Interviewer: What is the target?

Designer: A tetratricopeptide repeat protein from Allocatelliglobosispora scoriae, possibly just one domain of it. Every structure and binding outcome we discuss is computed, and none is measured.

Interviewer: The target sequence is MLQDLGRAGEAEPLLRRALAINEQVHGPGHPDIAIRLSNLALVLRDLGRAADAEPLLGRALAINEQVHGPDHPAVAISLGNLATVLYDLGRYGEAEPLLGRVEDIRRRGKAS

The starting design, a 73-residue minibinder, is SKKERRLKRLFAVLVIMYEEGGMSFESLKKDIKKYLKKMGIPSEDFLKFLEIASKSGDEDKKEAAKAMIKILQ

This is the structural model for those sequences.
């Protein structure tokens, strides 16, 4: 893992290249794409570019919902990541329904 | 209350992000301080919430609360 903002800046182009390759190999709706999008979004967030991270996390959420269904733990992770970016942007009201969904999914998984 | 709801939501966001994504203490420290400042919440208020959370709830949330307390001391 890169240790500072300079290392995060070096990581971004590598992660974009990996994403592009993965899209070519697997197609744009594959669950590995959602993982790649989330990793790139985290790097962009570390660089102070939350606005650039938001659409990537929106894509990751859509992929995970399609592949796994709306109540899967991967969807909760994507929702939480998107809510975090919305918090960076000061958009707390928009994050609220996402956090509600996360809580519902996690409660359901723990109720066994 | 509105303040209690905001603290609960902030905690939930931080737990999800750092529980799922290979936690960095420096990143967590920055996020807590950033959000408390932006939201106008004194760190003492979040510490009080965290002390309760560190003793109740599930083990994942307890561990996250303890880590955040250590950061804010």
């Amino acid at each position: 893992m890169l240790q500072d903002l300079g290392r995060a800046g070096e990581a971004e182009p590598l992660l974009r290249r990996a994403l592009a390759i993965n899209e070519q190999v697997h197609g744009p709706g594959h669950p590995d794409i959602a993982i790649r999008l989330s990793n790139l979004a985290l790097v962009l967030r570390d660089l102070g570019r939350a606005a650039d991270a938001e659409p990537l996390l929106g894509r990751a959420l859509a992929i995970n919902e399609q592949v796994h269904g709306p109540d899967h733990p991967a969807v909760a992770i994507s929702l939480g990541n998107l809510a975090t970016v919305l918090y960076d942007l000061g958009r707390y009201g928009e994050a609220e329904p996402l956090l509600g969904r996360v809580e519902d999914i996690r409660r359901r998984g723990k109720a066994s | 209350s509105k303040k209690e709801r905001r603290l609960k939501r902030l905690f939930a966001v931080l737990v999800i992000m750092y529980e799922e994504g290979g936690m960095s203490f420096e990143s967590l420290k920055k996020d807590i301080k950033k959000y408390l400042k932006k939201m106008g919440i004194p760190s003492e208020d979040f510490l009080k919430f965290l002390e309760i959370a560190s003793k109740s709830g599930d083990e994942d949330k307890k561990e996250a609360a303890k880590a955040m307390i250590k950061i804010l001391q």

Where does it sit?

Designer: On a mostly helical surface, where the target's Thr84, Tyr87, Tyr92 and Leu99 offer packing among charged residues such as Arg45, Asp88, Glu96 and Arg106. The binder approaches with its first, second and fourth helices. Swaps are always in the binder, and each candidate is compared with the best design so far, the reference.

Interviewer: What about arginine 5 to glutamate, glutamate 20 to aspartate and lysine 38 to valine?

Designer: That combination is predicted to be damaging. Its placement is uncertain, so the new contacts are unknown. Lys38, in helix 2, had hydrogen-bonded to the backbone of the target's Asp88, which a valine side chain cannot do. Position 5 also turns acidic near the target's Glu96. Either could contribute.

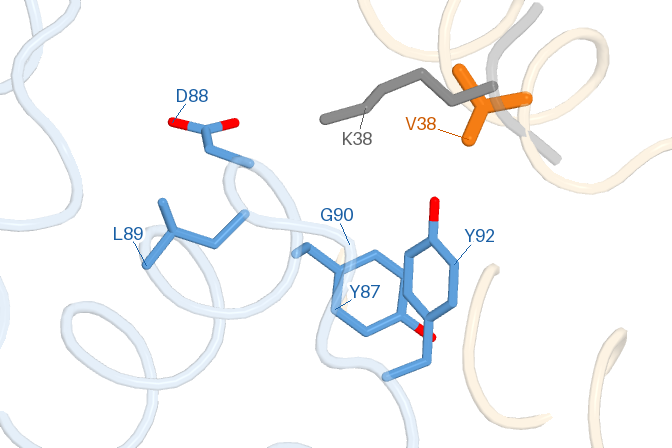
Lysine 38 to valine near the target's Tyr87, Asp88 and Tyr92, with the old side chain gray, the new one orange and target residues blue. Only one of the repeated predictions is pictured each time, with dashes for its possible hydrogen bonds; some don't hold up in repeat predictions, and the text doesn't count them.

Interviewer: And methionine 17 to histidine, glutamate 20 to methionine and tyrosine 35 to serine?

Designer: Together they are predicted to be deleterious, and no reliable pose emerges. Met17 had rested on the target's Thr84, while Tyr35 had packed against its Tyr87 and Asp88 and hydrogen-bonded to Arg45, Asp88 and the Thr84 backbone. Serine is probably too small to cover that area, though the blame could be shared.

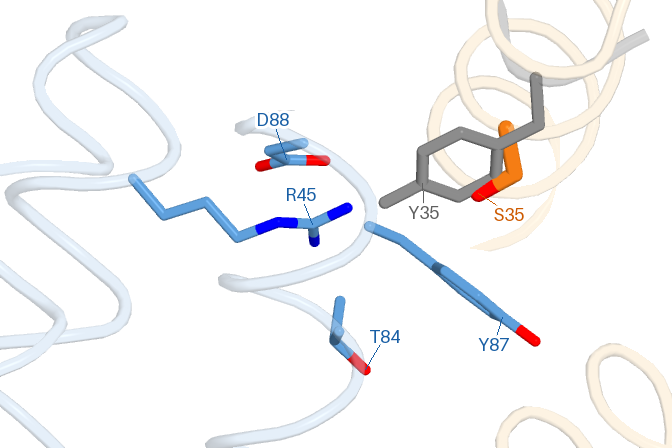
Tyrosine 35 to serine, with the target's Arg45, Thr84, Tyr87 and Asp88.

Interviewer: What does tyrosine 35 to leucine do alone?

Designer: It is predicted to be tolerated, and the reference stays. Leucine cannot make tyrosine's side-chain hydrogen bonds, so hydrophobic bulk may suffice here. The pose is too uncertain to confirm that.

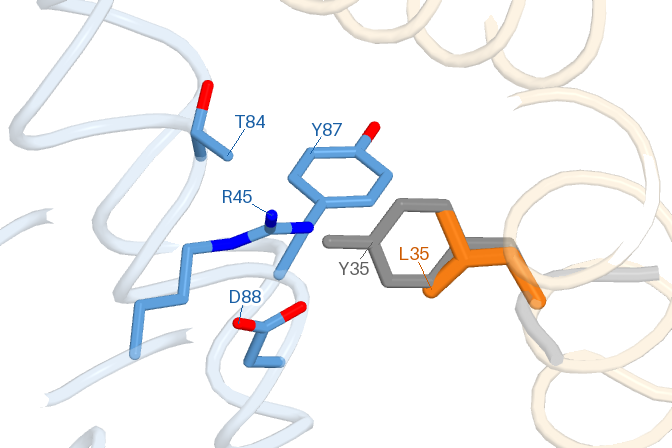
Tyrosine 35 to leucine beside the target's Arg45, Thr84, Tyr87 and Asp88.

Interviewer: And tyrosine 35 to lysine?

Designer: The prediction is deleterious, again without a dependable placement. Lysine might pair with the target's Asp88, but it would also bring positive charge near Arg45 and offer less packing surface. That may be why it fares worse than leucine.

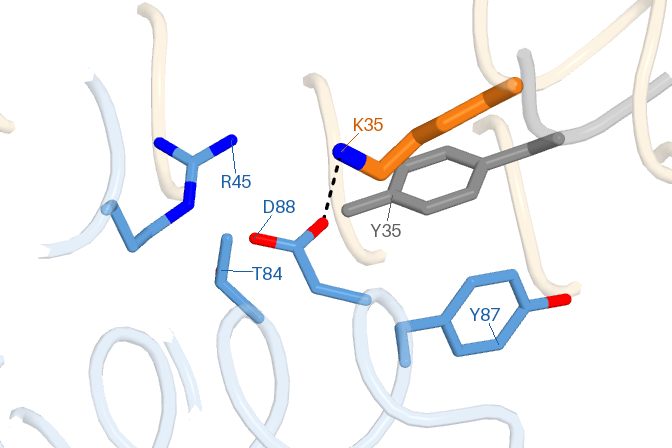
Tyrosine 35 to lysine among the target's Arg45, Thr84, Tyr87 and Asp88.

Interviewer: How does serine 27 to alanine fare?

Designer: It is predicted to be neutral and is not kept. Ser27, in helix 2, has no persistent contact with the target, so its hydroxyl probably matters little. How the alanine version docks is unresolved.

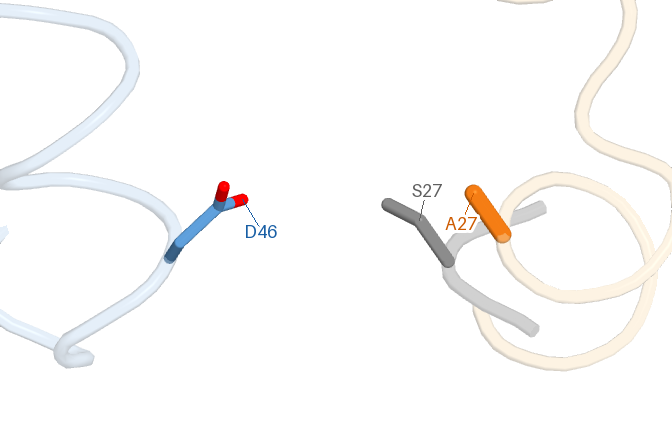
Serine 27 to alanine, shown with the target's Asp46.

Interviewer: What about arginine 5 to histidine?

Designer: Predicted to be tolerated, with no real gain. In helix 1, Arg5 only grazes the target's Glu96, whereas histidine packs against it and forms a hydrogen bond. The added contact is not enough to displace the starting design.

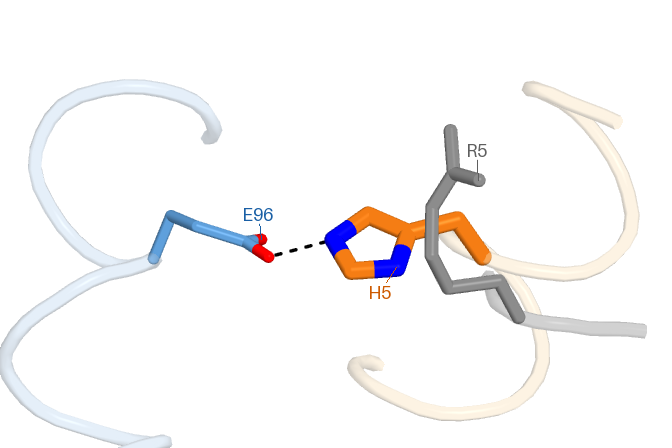
Arginine 5 to histidine next to the target's Glu96.

Interviewer: And arginine 9 to asparagine?

Designer: That is predicted to be highly advantageous, and it becomes the reference. Arg9 had packed on the target's Glu96 and Leu99 and formed a salt bridge with Glu96. Asparagine keeps the packing, while the binder's Arg5, one helical turn away, takes over the bridge. A shorter side chain may let helix 1 settle better while its neighbour supplies the charge.

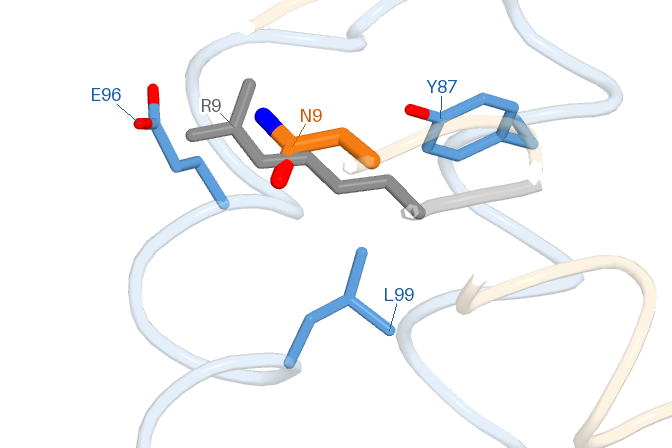
Arginine 9 to asparagine, with the target's Tyr87, Glu96 and Leu99.

Interviewer: Take lysine 34 to asparagine, lysine 38 to methionine and lysine 61 to glutamate.

Designer: The set is predicted to be severely damaging. Position 34 loses its salt bridge to the target's Asp88, and position 38 its hydrogen bond to that residue's backbone. In helix 4, position 61 gives up its bridge to the target's Glu103, which the binder's Lys8 picks up. The lost polar contacts are a plausible cause, but no swap is isolated.

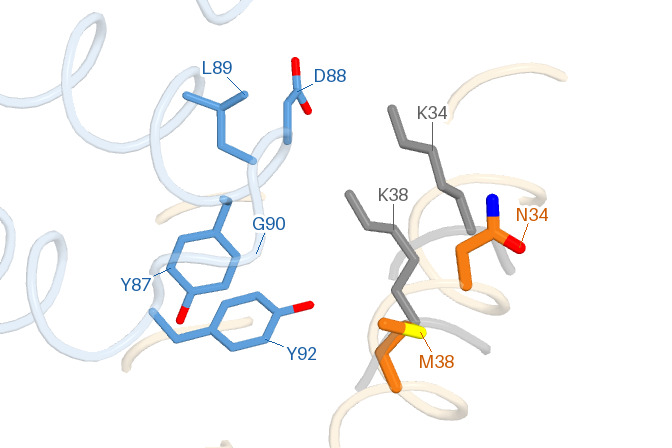
Lysine 38 to methionine and lysine 34 to asparagine, near the target's Tyr87, Asp88 and Tyr92.

Interviewer: What happens with methionine 39 to glutamate?

Designer: It is predicted to be deleterious. Met39, in helix 2, lies against the target's Tyr87 and Tyr92. Glutamate still touches Tyr92 but trades packing on Tyr87 for a hydrogen bond, and the binder's Lys34 loses its bridge to Asp88. These aromatic rings probably favor a nonpolar neighbour over a charge that is costly to shield from water.

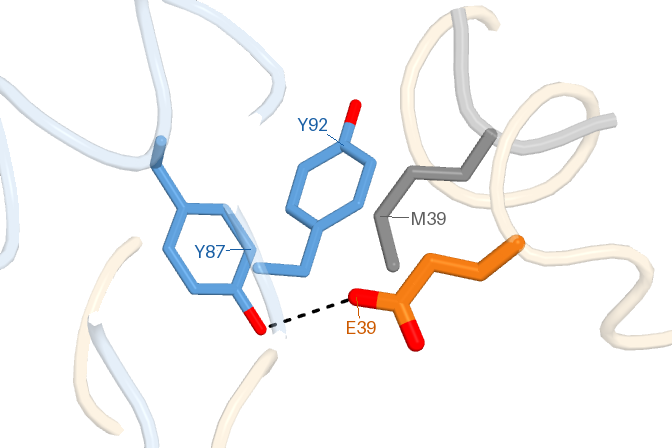
Methionine 39 to glutamate beside the target's Tyr87 and Tyr92.

Interviewer: And arginine 5 to tryptophan, methionine 17 to leucine and lysine 61 to valine?

Designer: Damaging, according to the prediction. Tryptophan packs on and hydrogen-bonds to the target's Glu96, but cannot keep the salt bridge. Leucine sits on Thr84 as methionine did. Valine loses the bridge to Glu103, although the binder's Lys8 again steps in. I suspect the removed charges, without being able to separate the effects.

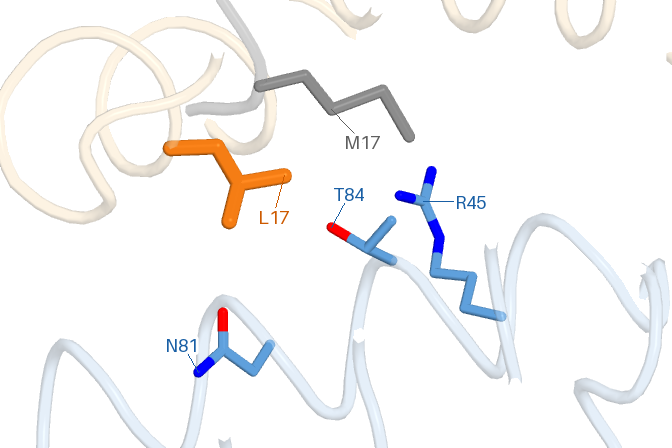
Methionine 17 to leucine, with the target's Arg45, Asn81 and Thr84.

Interviewer: What about glutamate 20 to glutamine?

Designer: This is predicted to be beneficial, and it joins Asn9 in the reference. Glu20, in helix 1, had a salt bridge with the target's Arg106. Glutamine hydrogen-bonds to both Arg106 and Asn81 and packs on Ile77. Its neutral amide can donate as well as accept hydrogen bonds, which may suit this partly nonpolar spot.

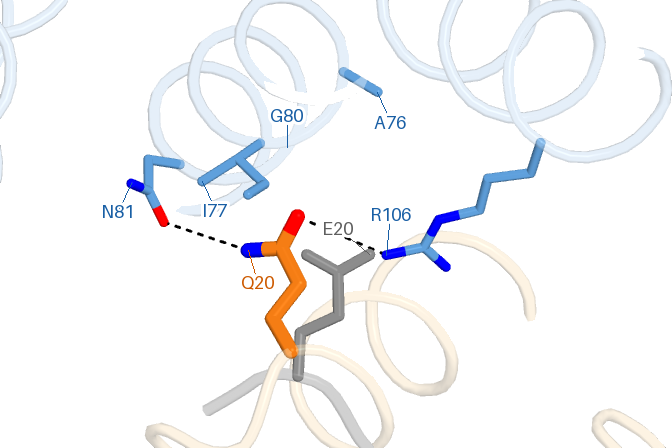
Glutamate 20 to glutamine among the target's Ile77, Asn81 and Arg106.

Interviewer: And leucine 10 to phenylalanine?

Designer: That swap is predicted to be strongly deleterious. Both side chains pack from helix 1 onto the target's Tyr87, and the new residue even adds a hydrogen bond through its backbone. The contacts don't explain the drop, though the larger ring may fit poorly.

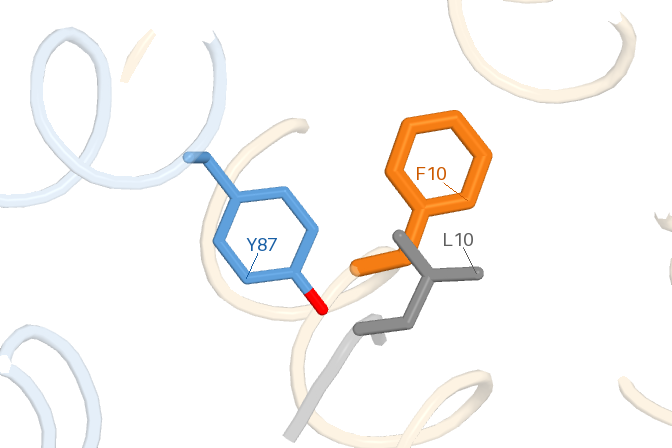
Leucine 10 to phenylalanine against the target's Tyr87.

Interviewer: How about aspartate 60 to glutamate?

Designer: It is predicted to be neutral, so Asp60 stays. In the reference, this helix 4 residue forms a salt bridge with the target's Lys110, which the longer glutamate only brushes. That particular bridge seems to contribute little.

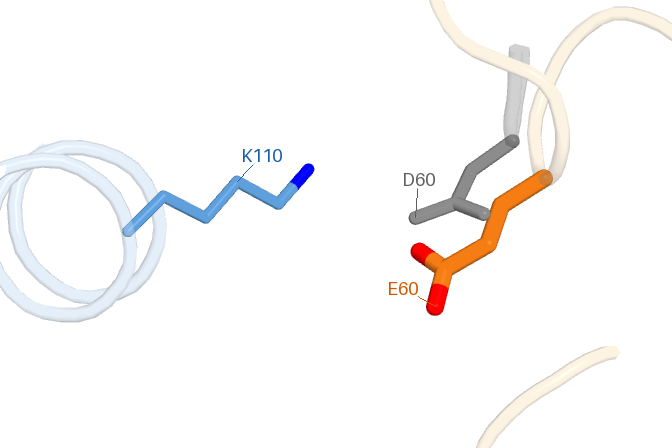
Aspartate 60 to glutamate near the target's Lys110.

Interviewer: Consider methionine 17 to isoleucine, aspartate 31 to glutamate and glutamate 63 to lysine.

Designer: This candidate is predicted to be advantageous, and all three swaps carry forward. Isoleucine keeps the packing on the target's Thr84, which the binder's Ile16 now joins, while Gln20 leaves Ile77. Glu31, in helix 2, preserves the bridge to the target's Arg45 despite lying near Asp88. Position 63 has no lasting contact either way. Closer packing around Thr84 may help, but the credit belongs to the group.

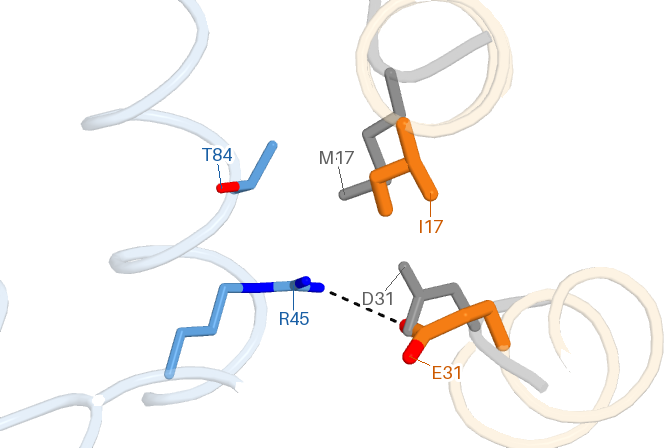
Methionine 17 to isoleucine and aspartate 31 to glutamate, with the target's Arg45 and Thr84.

Interviewer: And methionine 23 to lysine, phenylalanine 25 to glutamate and serine 27 to glutamate?

Designer: The trio is predicted to be beneficial and becomes the reference. None of the old side chains steadily touched the target. Lys23, in the loop after helix 1, now forms a salt bridge with the target's Asp46, although Arg45 is close. The binder's Gln20 gains packing on Leu42, and Leu10 regains it on Tyr87. The new helix 2 glutamates make no regular contact, so the bridge is an appealing explanation, but it is not tested alone.

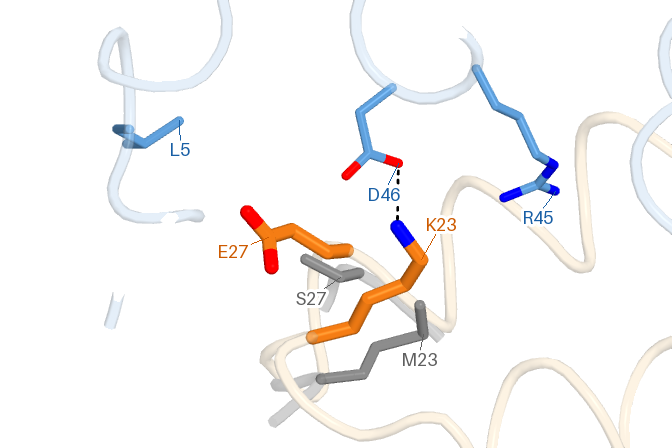
Methionine 23 to lysine and serine 27 to glutamate, with the target's Leu5, Arg45 and Asp46.

Interviewer: What does methionine 39 to glutamate do in this background?

Designer: It is again predicted to be damaging. Glutamate keeps the target's Tyr92 but loses Tyr87, this time without a hydrogen bond in exchange. Elsewhere, the binder's Asn9 gains packing on Glu96, and its Glu27 comes near the target's like-charged Asp4. Losing the Tyr87 packing is common to both attempts, which suggests it matters.

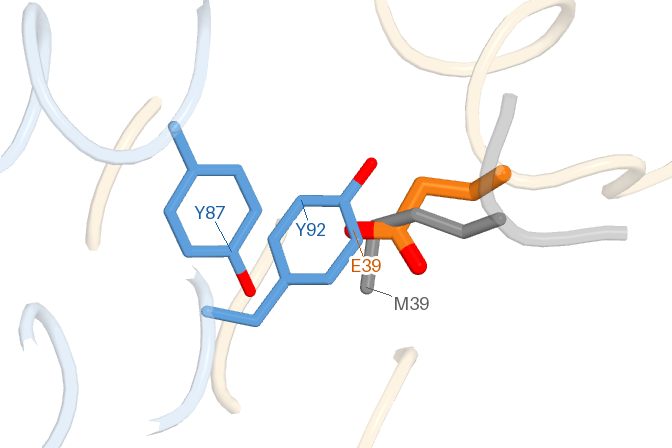
Methionine 39 to glutamate, drawn with the target's Tyr87 and Tyr92.

Interviewer: And arginine 5 to asparagine, leucine 10 to arginine and tyrosine 35 to tryptophan?

Designer: The predicted effect is heavily deleterious. Asn5 lets go of the target's Glu96. Arg10 still packs on Tyr87, but brings a charge there. Trp35 rests on Thr84, giving up tyrosine's packing on Tyr87 and its hydrogen bonds to Arg45 and Asp88. The binder's Ala12, Ile16 and Gln20 also lose packing, so helix 1 may be shifted. Any of the swaps could be responsible.

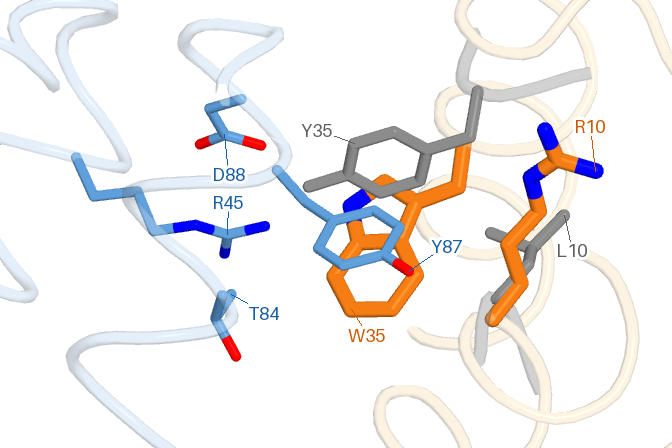
Tyrosine 35 to tryptophan and leucine 10 to arginine, with the target's Arg45, Thr84, Tyr87 and Asp88.

Interviewer: Which design comes out best overall?

Designer: The one carrying Asn9, Ile17, Gln20, Lys23, Glu25, Glu27, Glu31 and Lys63. It is predicted to be far better than the start, with a confidently modelled interface.

Its sequence is SKKERRLKNLFAVLVIIYEQGGKSEEELKKEIKKYLKKMGIPSEDFLKFLEIASKSGDEDKKKAAKAMIKILQ

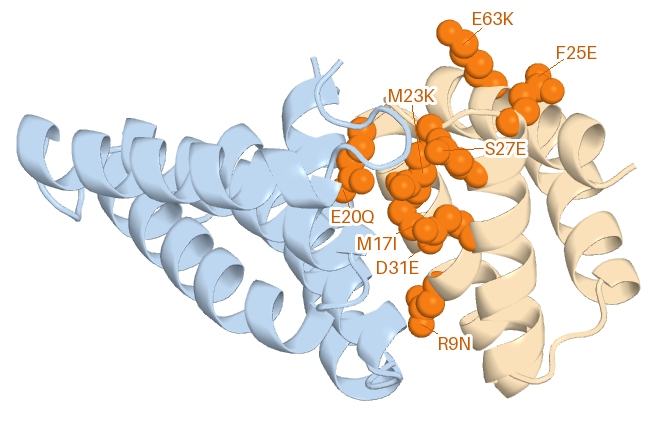
The final complex, with the target pale blue, the binder pale orange and side chains that differ from the start as orange spheres.

Interviewer: So what does this target want from a binder?

Designer: The predictions favor a nonpolar centre, with the binder's Leu10, Ala12, Val13, Ile16, Ile17 and Met39 covering the target's Thr84, Tyr87, Tyr92 and Leu99. At binder position 35, tyrosine packs and hydrogen-bonds, though leucine was tolerated early on. The clearest single gains come from neutral amides: asparagine at 9, by the target's Glu96 and Leu99, and glutamine at 20, by its Asn81.

Around that centre, the best model pairs opposite charges. The binder's Arg5, Lys23, Lys34 and Lys61 meet the target's Glu96, Asp46, Asp88 and Glu103, while its Glu19 and Glu31 meet Arg106 and Arg45. Most of these pairs are not tested individually.

The predictions argue against phenylalanine at binder position 10, lysine at 35, glutamate at 39, and removing the lysines at 34, 38 and 61 together. They also caution against judging a swap by its salt bridges alone, since both amide gains replace a residue that had one.